A binder for this site on a DUF4168 domain-containing protein faces a mixed chemical problem. The target's helices present oily and aromatic side chains among amides and many glutamates, and covering the former means taking water away from some of the latter.

The target sequence: MGGDGAIAQESATEPSEAPPAIEEPSATPPPLDASTIPSAKVSQFVQAYVQVLDLLEQRQGEVKAAASQLEAKQLEGEIEAQALDIIEGAGLTQQEYLQLLSLANVDPEFGERIANGLEEARETETGEE

The starting design, an 85-residue minibinder: QSFLKILIKENKILHYFLAFFIMKKEIKKRGGAGISDKEYRKMYIKVAKKLMKGSSKVMEVLSDFDKNGDPEETLKKIEKILKED

The predicted pose of the binder on its target:
């Protein structure tokens, strides 16, 4: 029976671990926080979002109606390129758009900012007519 | 790799969230039985989880509201779905 001394020592070491642990609070700011996003970025996102949604609604039926998986894949590539052009045309990178979209889906306060921006855009459009 | 798949999924999810915000505003506008801001935020998070998991019940209810739905009936349907979990 070798090695039983280690077992006894393990029993004797119960003091709770001090949790010194710690990472200090990081000096690096978080990459995205809803309260720090400028109104201009919200406007750019709203502009891109409306156009991307319209694009997907117009062309989703084409992908479903494709005669083959190869044709469907080609259509998806075209739609993807068009979506990226819309996003970049609004002044956002692909990564910025996806980050803002994800934030809107998980942060109710940011989602409300997006909803208010969309409502303002619709009111302006309606008021002109 | 699948930028388009992310767009299709998450842009549509956000569209349904925006319908949910419009529903809240319509209820408040009509002076209906209010839901507190705290309760609304809790419901929003639960709706978000179900939409991200692809809940067809939540999507159907919000899609019906977007057409010609009554906001107070829509809120009750959402509450019922969330409680059945």
């Amino acid at each position: 029976m070798g090695g039983d001394g280690a077992i006894a020592q393990e029993s004797a070491t119960e003091p709770s671990e001090a949790p010194p642990a710690i990472e200090e609070p990081s000096a690096t700011p978080p990459p995205l926080d809803a309260s720090t996003i400028p109104s201009a970025k919200v406007s750019q996102f709203v502009q891109a979002y409306v156009q991307v949604l319209d694009l997907l609604e117009q062309r989703q039926g084409e992908v479903k109606a494709a005669a083959s998986q190869l044709e469907a894949k080609q259509l998806e590539g075209e739609i993807e390129a068009q979506a990226l052009d819309i996003i970049e045309g609004a002044g956002l990178t692909q990564q910025e758009y996806l980050q803002l979209l994800s934030l809107a889906n998980v942060d109710p306060e940011f989602g409300e900012r997006i909803a208010n921006g969309l409502e303002e855009a619709r009111e302006t459009e309606t008021g002109e007519e | 790799q699948s930028f388009l798949k992310i767009l299709i999924k998450e842009n549509k999810i956000l569209h349904y969230f925006l319908a949910f915000f419009i529903m809240k505003k319509e209820i408040k506008k009509r002076g209906g039985a209010g839901i507190s801001d705290k309760e609304y935020r809790k419901m929003y998070i639960k709706v978000a989880k179900k939409l991200m998991k692809g809940s067809s019940k939540v999507m159907e209810v919000l899609s019906d509201f977007d057409k010609n739905g009554d906001p107070e009936e829509t809120l009750k349907k959402i509450e019922k779905i969330l409680k059945e979990d």

Every structure and binding outcome here is computed rather than measured. Each round applies mutations to the binder's parent sequence, meaning the best design so far.

## Round 1

Does E10Q/N11Q/F21R sacrifice binding strength?

Result: No, predicted strength is preserved. In the binder's first helix, Q10 adds target S102 as a partner, Q11 reaches target V52 and L56, and R21 forms salt bridges with target E112 and E119. The extra contacts bring no net benefit, and the parent sequence stays.

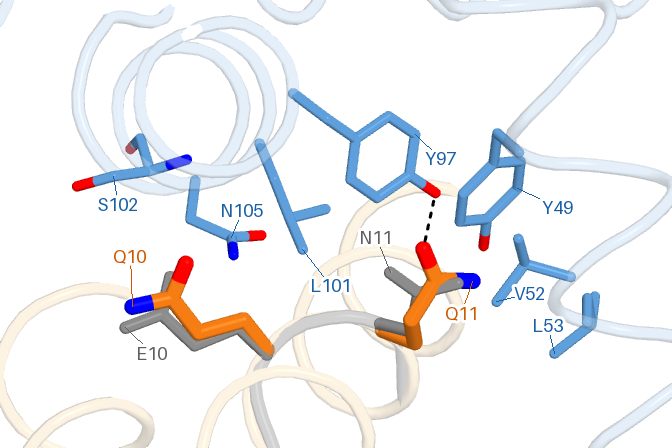
N11Q and E10Q near target Y49, Y97, S102 and N105, with old side chains gray, new ones orange and target residues blue. Only one of the repeated predictions is pictured each time, with dashes for its possible hydrogen bonds; the text follows the consensus of the predictions, so the two can differ.

## Round 2

Say H15K/K25R/A48G goes into the binder. Gain, loss, or no real change?

Result: A predicted gain, and all three mutations carry forward. K15 keeps its backbone hydrogen bond to target Y49 and adds a salt bridge to target E57. R25 pairs with target E119 as lysine did, while G48, in the second helix, gives up a faint contact with target N105. The new charge pair is a plausible cause, but it is not tested alone.

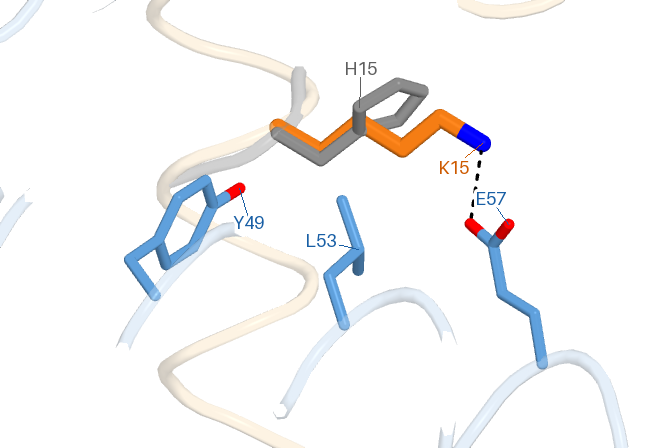
H15K beside target Y49, L53 and E57.

## Round 3

After N11Q/F21R, how well does this binder bind?

Result: About as well as before, by prediction, so neither mutation is kept. Q11 again extends to target V52 and L56, and R21 pairs with target E112 and E119. The cost of stripping water from these polar groups may cancel what they gain.

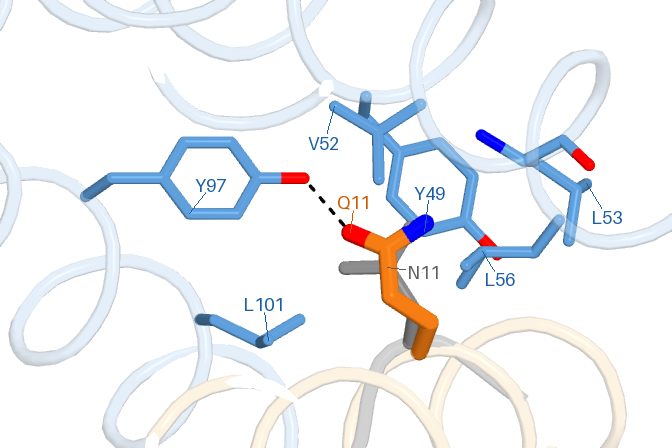
N11Q among target Y49, V52, L56 and Y97.

## Round 4

How does E10Q/N11G change affinity for the target?

Result: It raises predicted affinity, and both mutations join the parent sequence. Q10 adds a side-chain hydrogen bond to target N105. G11 retains the backbone bond to target Y49 but loses asparagine's packing there and its bond to target Y97. Shedding a negative charge near an acidic target could help, as could removing a buried amide, but their effects cannot be separated.

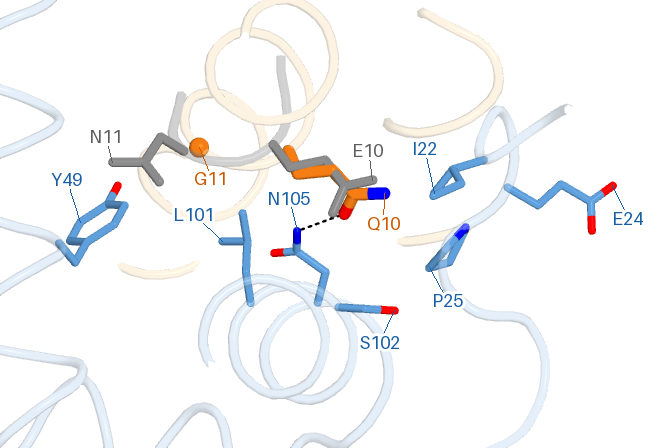
N11G and E10Q with target Y49, L101, S102 and N105.

## Round 5

Does L14R/R41K strengthen the binder's hold on the target?

Result: No, modelled binding stays roughly where it was, and the parent sequence stands. L14 nestles among target F45, Y49, L101 and A104. Arginine loses F45 but keeps the others, probably through its long carbon stem, and hydrogen-bonds to target A104 and N105. K41 preserves the salt bridge to target E109.

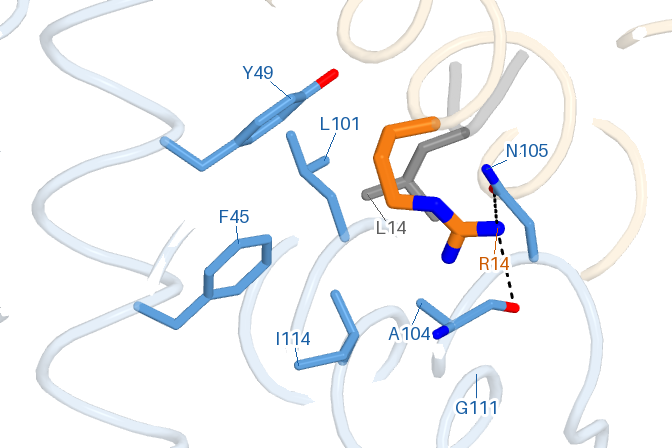
L14R among target F45, Y49, L101, A104 and N105.

## Round 6

Which better describes the F17L variant: a stronger binder than the parent sequence, or a weaker one?

Result: A far stronger one in the prediction, and L17 is kept. Both side chains rest against target N105, but binder K15 now meets target L53, and binder I45 meets target P108. The smaller leucine may let both helices settle more snugly.

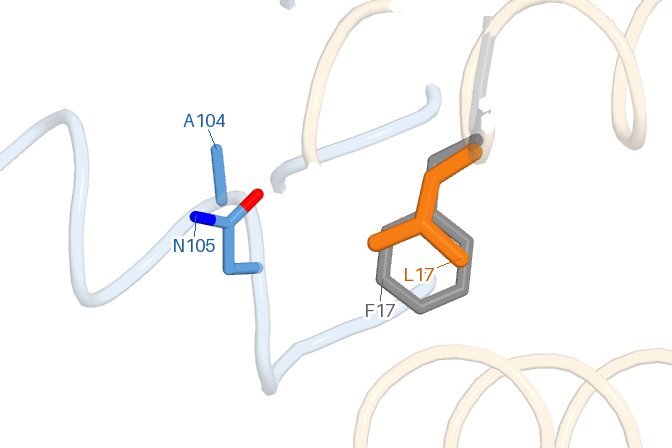
F17L next to target A104 and N105.

## Round 7

Does I13T sacrifice binding strength?

Result: No, computed strength holds, though the mutation is not adopted. Threonine lies against target N105 as isoleucine did, suggesting that this amide accepts a smaller, more polar neighbor here. Binder L18 parts from target L118 without evident cost.

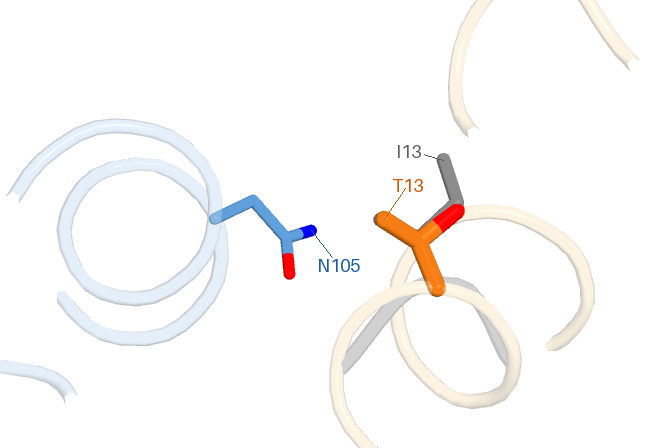
I13T beside target N105.

## Round 8

Suppose the binder carries L17E. Gain, loss, or no real change?

Result: A large predicted loss, so L17 stays. Leucine sat firmly against target N105, whereas glutamate only grazes it and A104. A carboxylate here probably loses water without finding a compensating partner.

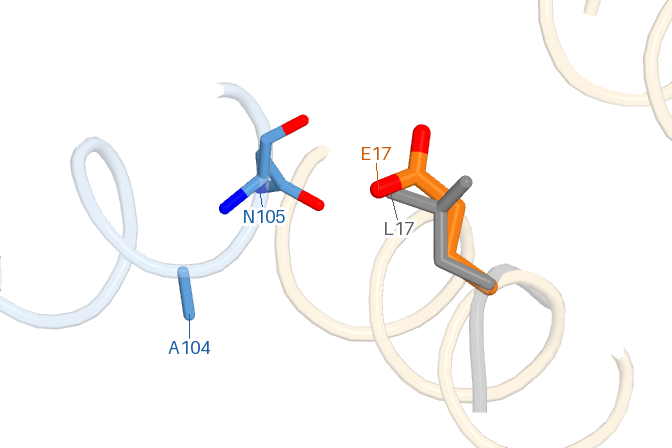
L17E near target A104 and N105.

## Round 9

After L7F/L14M/R25A, how well does this binder bind?

Result: It is predicted to bind far less well, and the set is dropped. F7 extends beyond target Y97 to A83, L84, I87 and L98, and M14 adds target I114. A25 loses only a marginal contact with target E119. Crowding is conceivable, but the mostly richer contacts do not explain the decline.

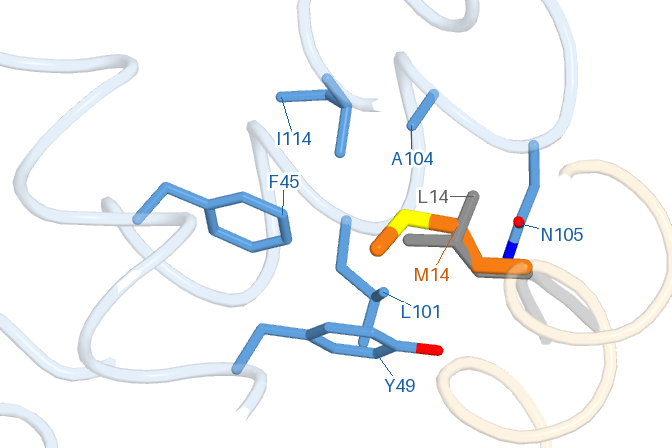
L14M amid target F45, Y49, L101 and I114.

## Round 10

How does G11Q/F21R change affinity?

Result: It lowers expected affinity, and the parent sequence stays. Q11 restores a hydrogen bond to target Y97 and touches nearby oily residues, while R21 again pairs with target E112 and E119. Elsewhere, binder L4 loses its backbone bond to target E80, and binder L18 leaves target L118. The helix may sit differently, though neither mutation can be blamed alone.

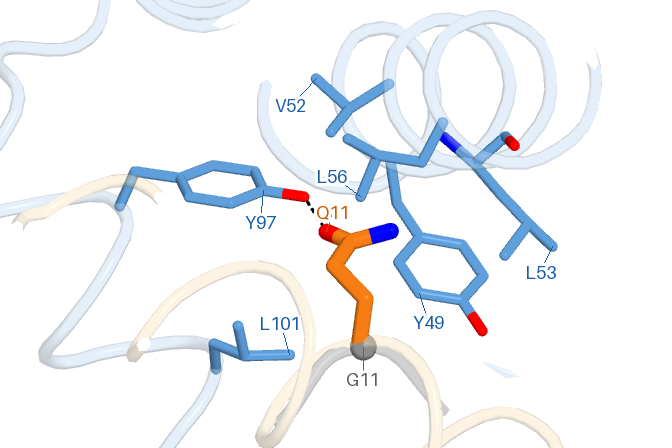
G11Q with target Y49, V52, L56, Y97 and L101.

## Round 11

Does F3L/I45V/M52F strengthen the binder's grip?

Result: No, modelled binding gets much weaker, and none is kept. L3 retains phenylalanine's target partners E80, Q94 and L98. In the second helix, however, V45 lets go of target P108, F52 leaves target N105, and binder Y44 loses its bond to the backbone of target A104. Loosening of that helix may account for the loss.

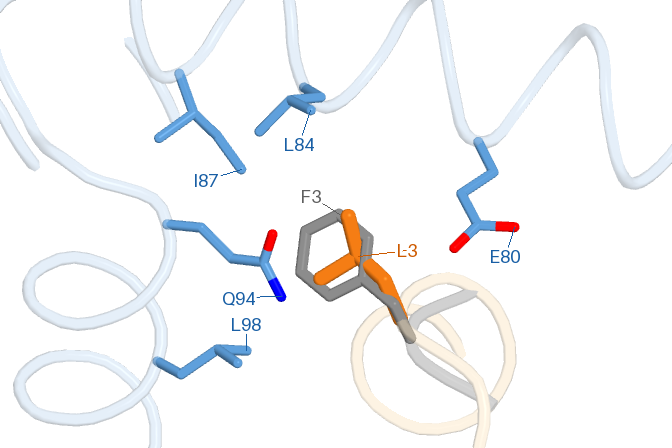
F3L near target E80, Q94 and L98.

## Round 12

Is the L4I/I8V variant a stronger binder than the parent sequence, or a weaker one?

Result: Neither; predicted binding is equivalent, and nothing carries forward. I4 trades target E76 for L56 and I79, while V8 keeps target L56 but loses Q60. These positions seem to tolerate modest changes in oily shape.

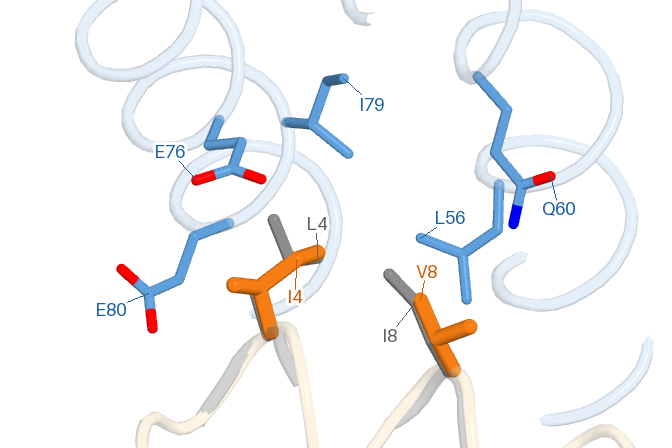
L4I and I8V with target L56, Q60, E76, I79 and E80.

## Round 13

Does F3Q/L7A/L17G sacrifice binding strength?

Result: Yes, much predicted strength is lost, and the set is discarded. Q3 hydrogen-bonds to target Q94 but leaves E80, A7 still touches target Y97, and G17 no longer holds target N105. Removing so much nonpolar surface at once probably outweighs the new bond.

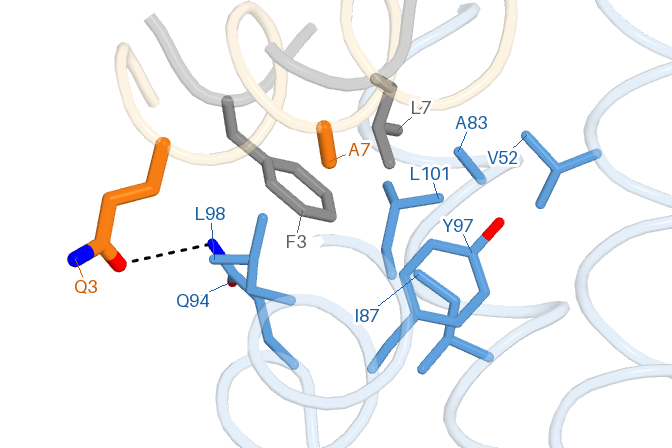
F3Q and L7A near target Q94, Y97 and L98.

## Round 14

Say L14D/L18E/R25E is introduced. Gain, loss, or no real change?

Result: A large computed loss, leaving the parent sequence in place. D14 loses target F45, L101 and A104. E18 leaves target A115 and only brushes L118, and E25 has no lasting partner. Acids likely suit neither the oily patches nor the neighborhood of target E119.

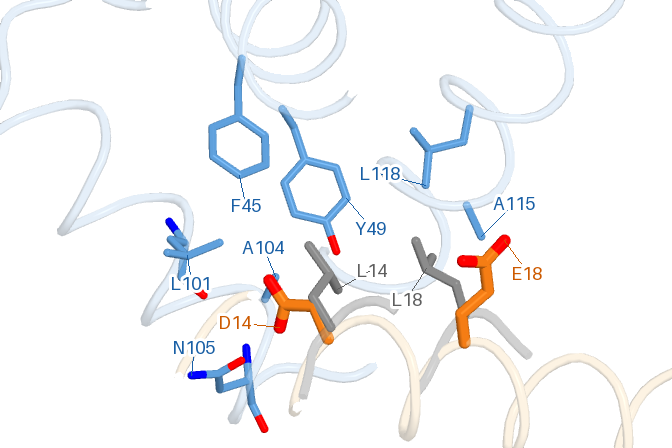
L14D and L18E with target F45, Y49, L101, A115 and L118.

## Round 15

After K15E/F21Y, how well does this binder bind?

Result: Less well, by prediction, so both are dropped. E15 loses the salt bridge to target E57 and the contact with target L53. Y21 keeps the ring's partners and adds a hydrogen bond to target N116. The charge reversal is the likelier cause, consistent with round 2, though it is not isolated.

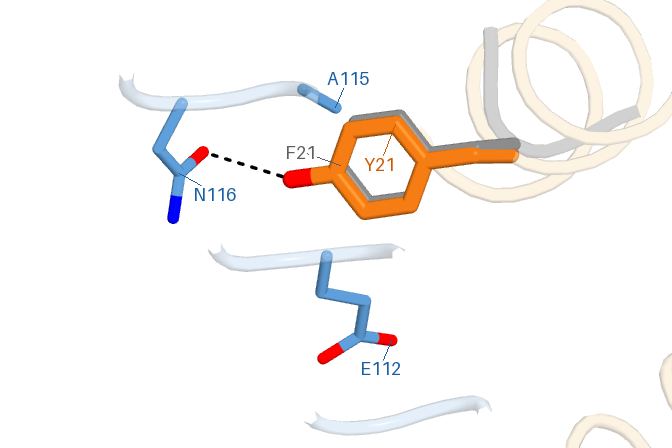
F21Y beside target E112, A115 and N116.

## Round 16

How does L4R change affinity?

Result: Predicted affinity is essentially unchanged, and L4 stays. Arginine still lies along target E76 and E80, adds I79, and forms a salt bridge with E76. If water competes for that pair, little net gain would follow.

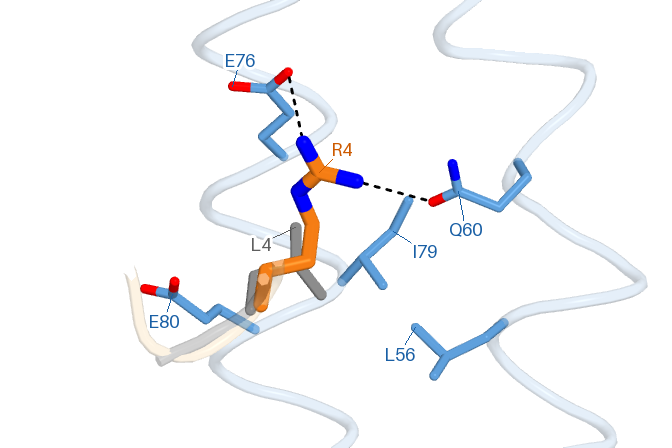
L4R near target E76, I79 and E80.

## Round 17

Does I8R/G11Q/L18I strengthen the binder's hold?

Result: No, computed binding stays about level, and the parent sequence stands. R8 pairs with target E76, Q11 bonds to target Y97, and I18 keeps target A115 and L118. Glutamine at 11 thus appears tolerable in some combinations, despite round 10.

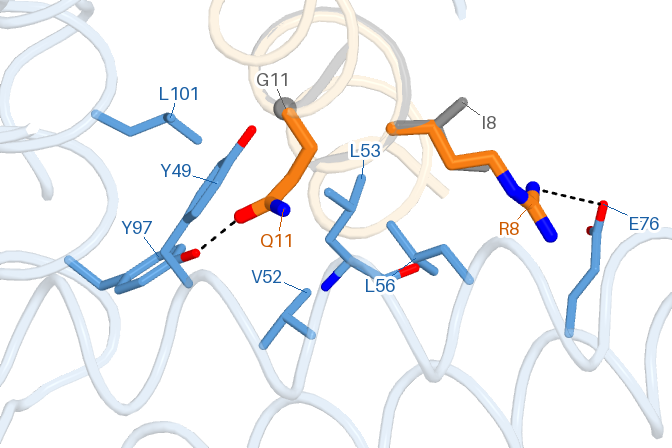
G11Q and I8R near target Y49, L56, E76 and Y97, with the old binder laid onto the new pose.

## Round 18

Which better describes the L14T variant: stronger than the parent sequence, or weaker?

Result: Far weaker in the prediction, so L14 remains. Threonine keeps target Y49 and L101 and adds a hydrogen bond to N105, but no longer reaches F45 or A104. Since arginine was tolerated in round 5, the trouble is probably short reach or branching more than polarity alone.

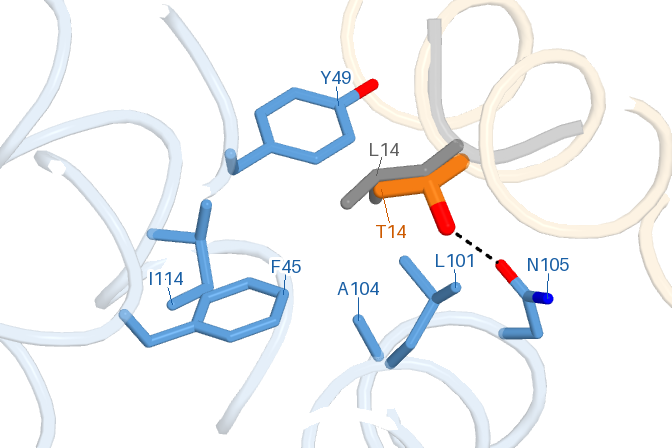
L14T among target F45, Y49, L101, A104 and N105.

## Round 19

Does F3Y sacrifice binding strength?

Result: No, expected strength is preserved, and the parent sequence keeps F3. Tyrosine holds target Q94 and L98, exchanges E80 for L84 and I87, and bonds to the backbone of Q94. Either ring seems to fit.

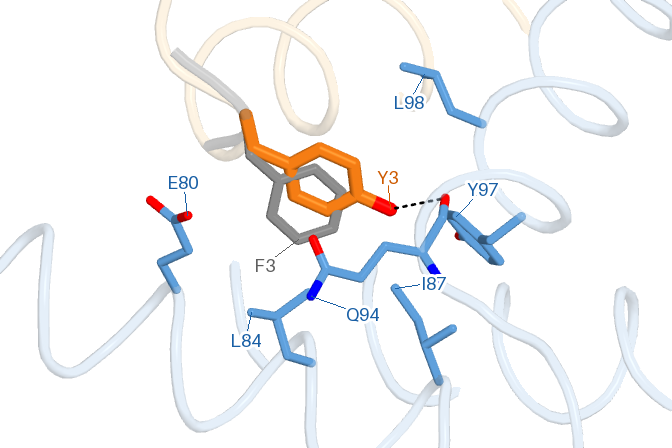
F3Y with target L84, I87, Q94 and L98.

## The resulting design

The best design comes from round 6 and carries E10Q/N11G/H15K/F17L/K25R/A48G. Its interface is confidently modelled, and it is predicted to bind far better than the start.

Its sequence: QSFLKILIKQGKILKYLLAFFIMKREIKKRGGAGISDKEYRKMYIKVGKKLMKGSSKVMEVLSDFDKNGDPEETLKKIEKILKED

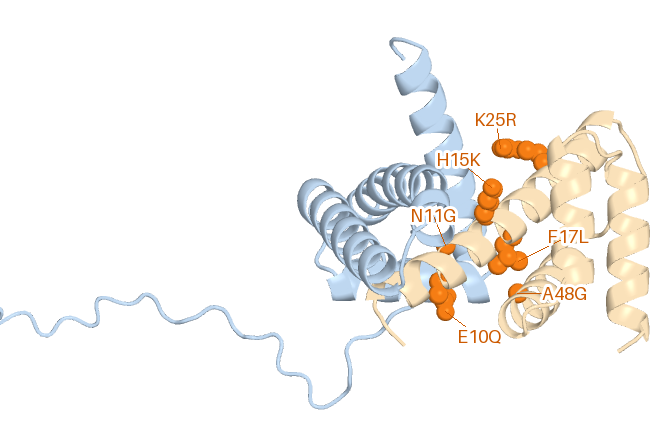
The whole final complex, with the target pale blue, the binder pale orange and side chains that differ from the start as orange spheres.

## What this target wants

The predictions favor a largely nonpolar face on the binder's first helix, with the clearest demands at 14 and 17. Position 14 needs reach into the pocket around target Y49, L101 and A104: leucine serves and arginine appears tolerable, while threonine fares badly. At 17, against target N105, leucine far outperforms both phenylalanine and glutamate.

Evidence drawn mostly from combined mutations favors an aromatic ring at 3, leucine at 7, glutamine at 10 with glycine at 11, lysine at 15 facing target E57, and leucine or isoleucine at 18. It also supports preserving the second helix's Y44, I45 and M52 against the target stretch from A104 to P108. Binder positions 4, 8 and 13 are more forgiving.

The predictions argue against acids along binder positions 14, 15, 17 and 18, against trimming several oily side chains together, and against assuming that an added hydrogen bond or salt bridge improves a design.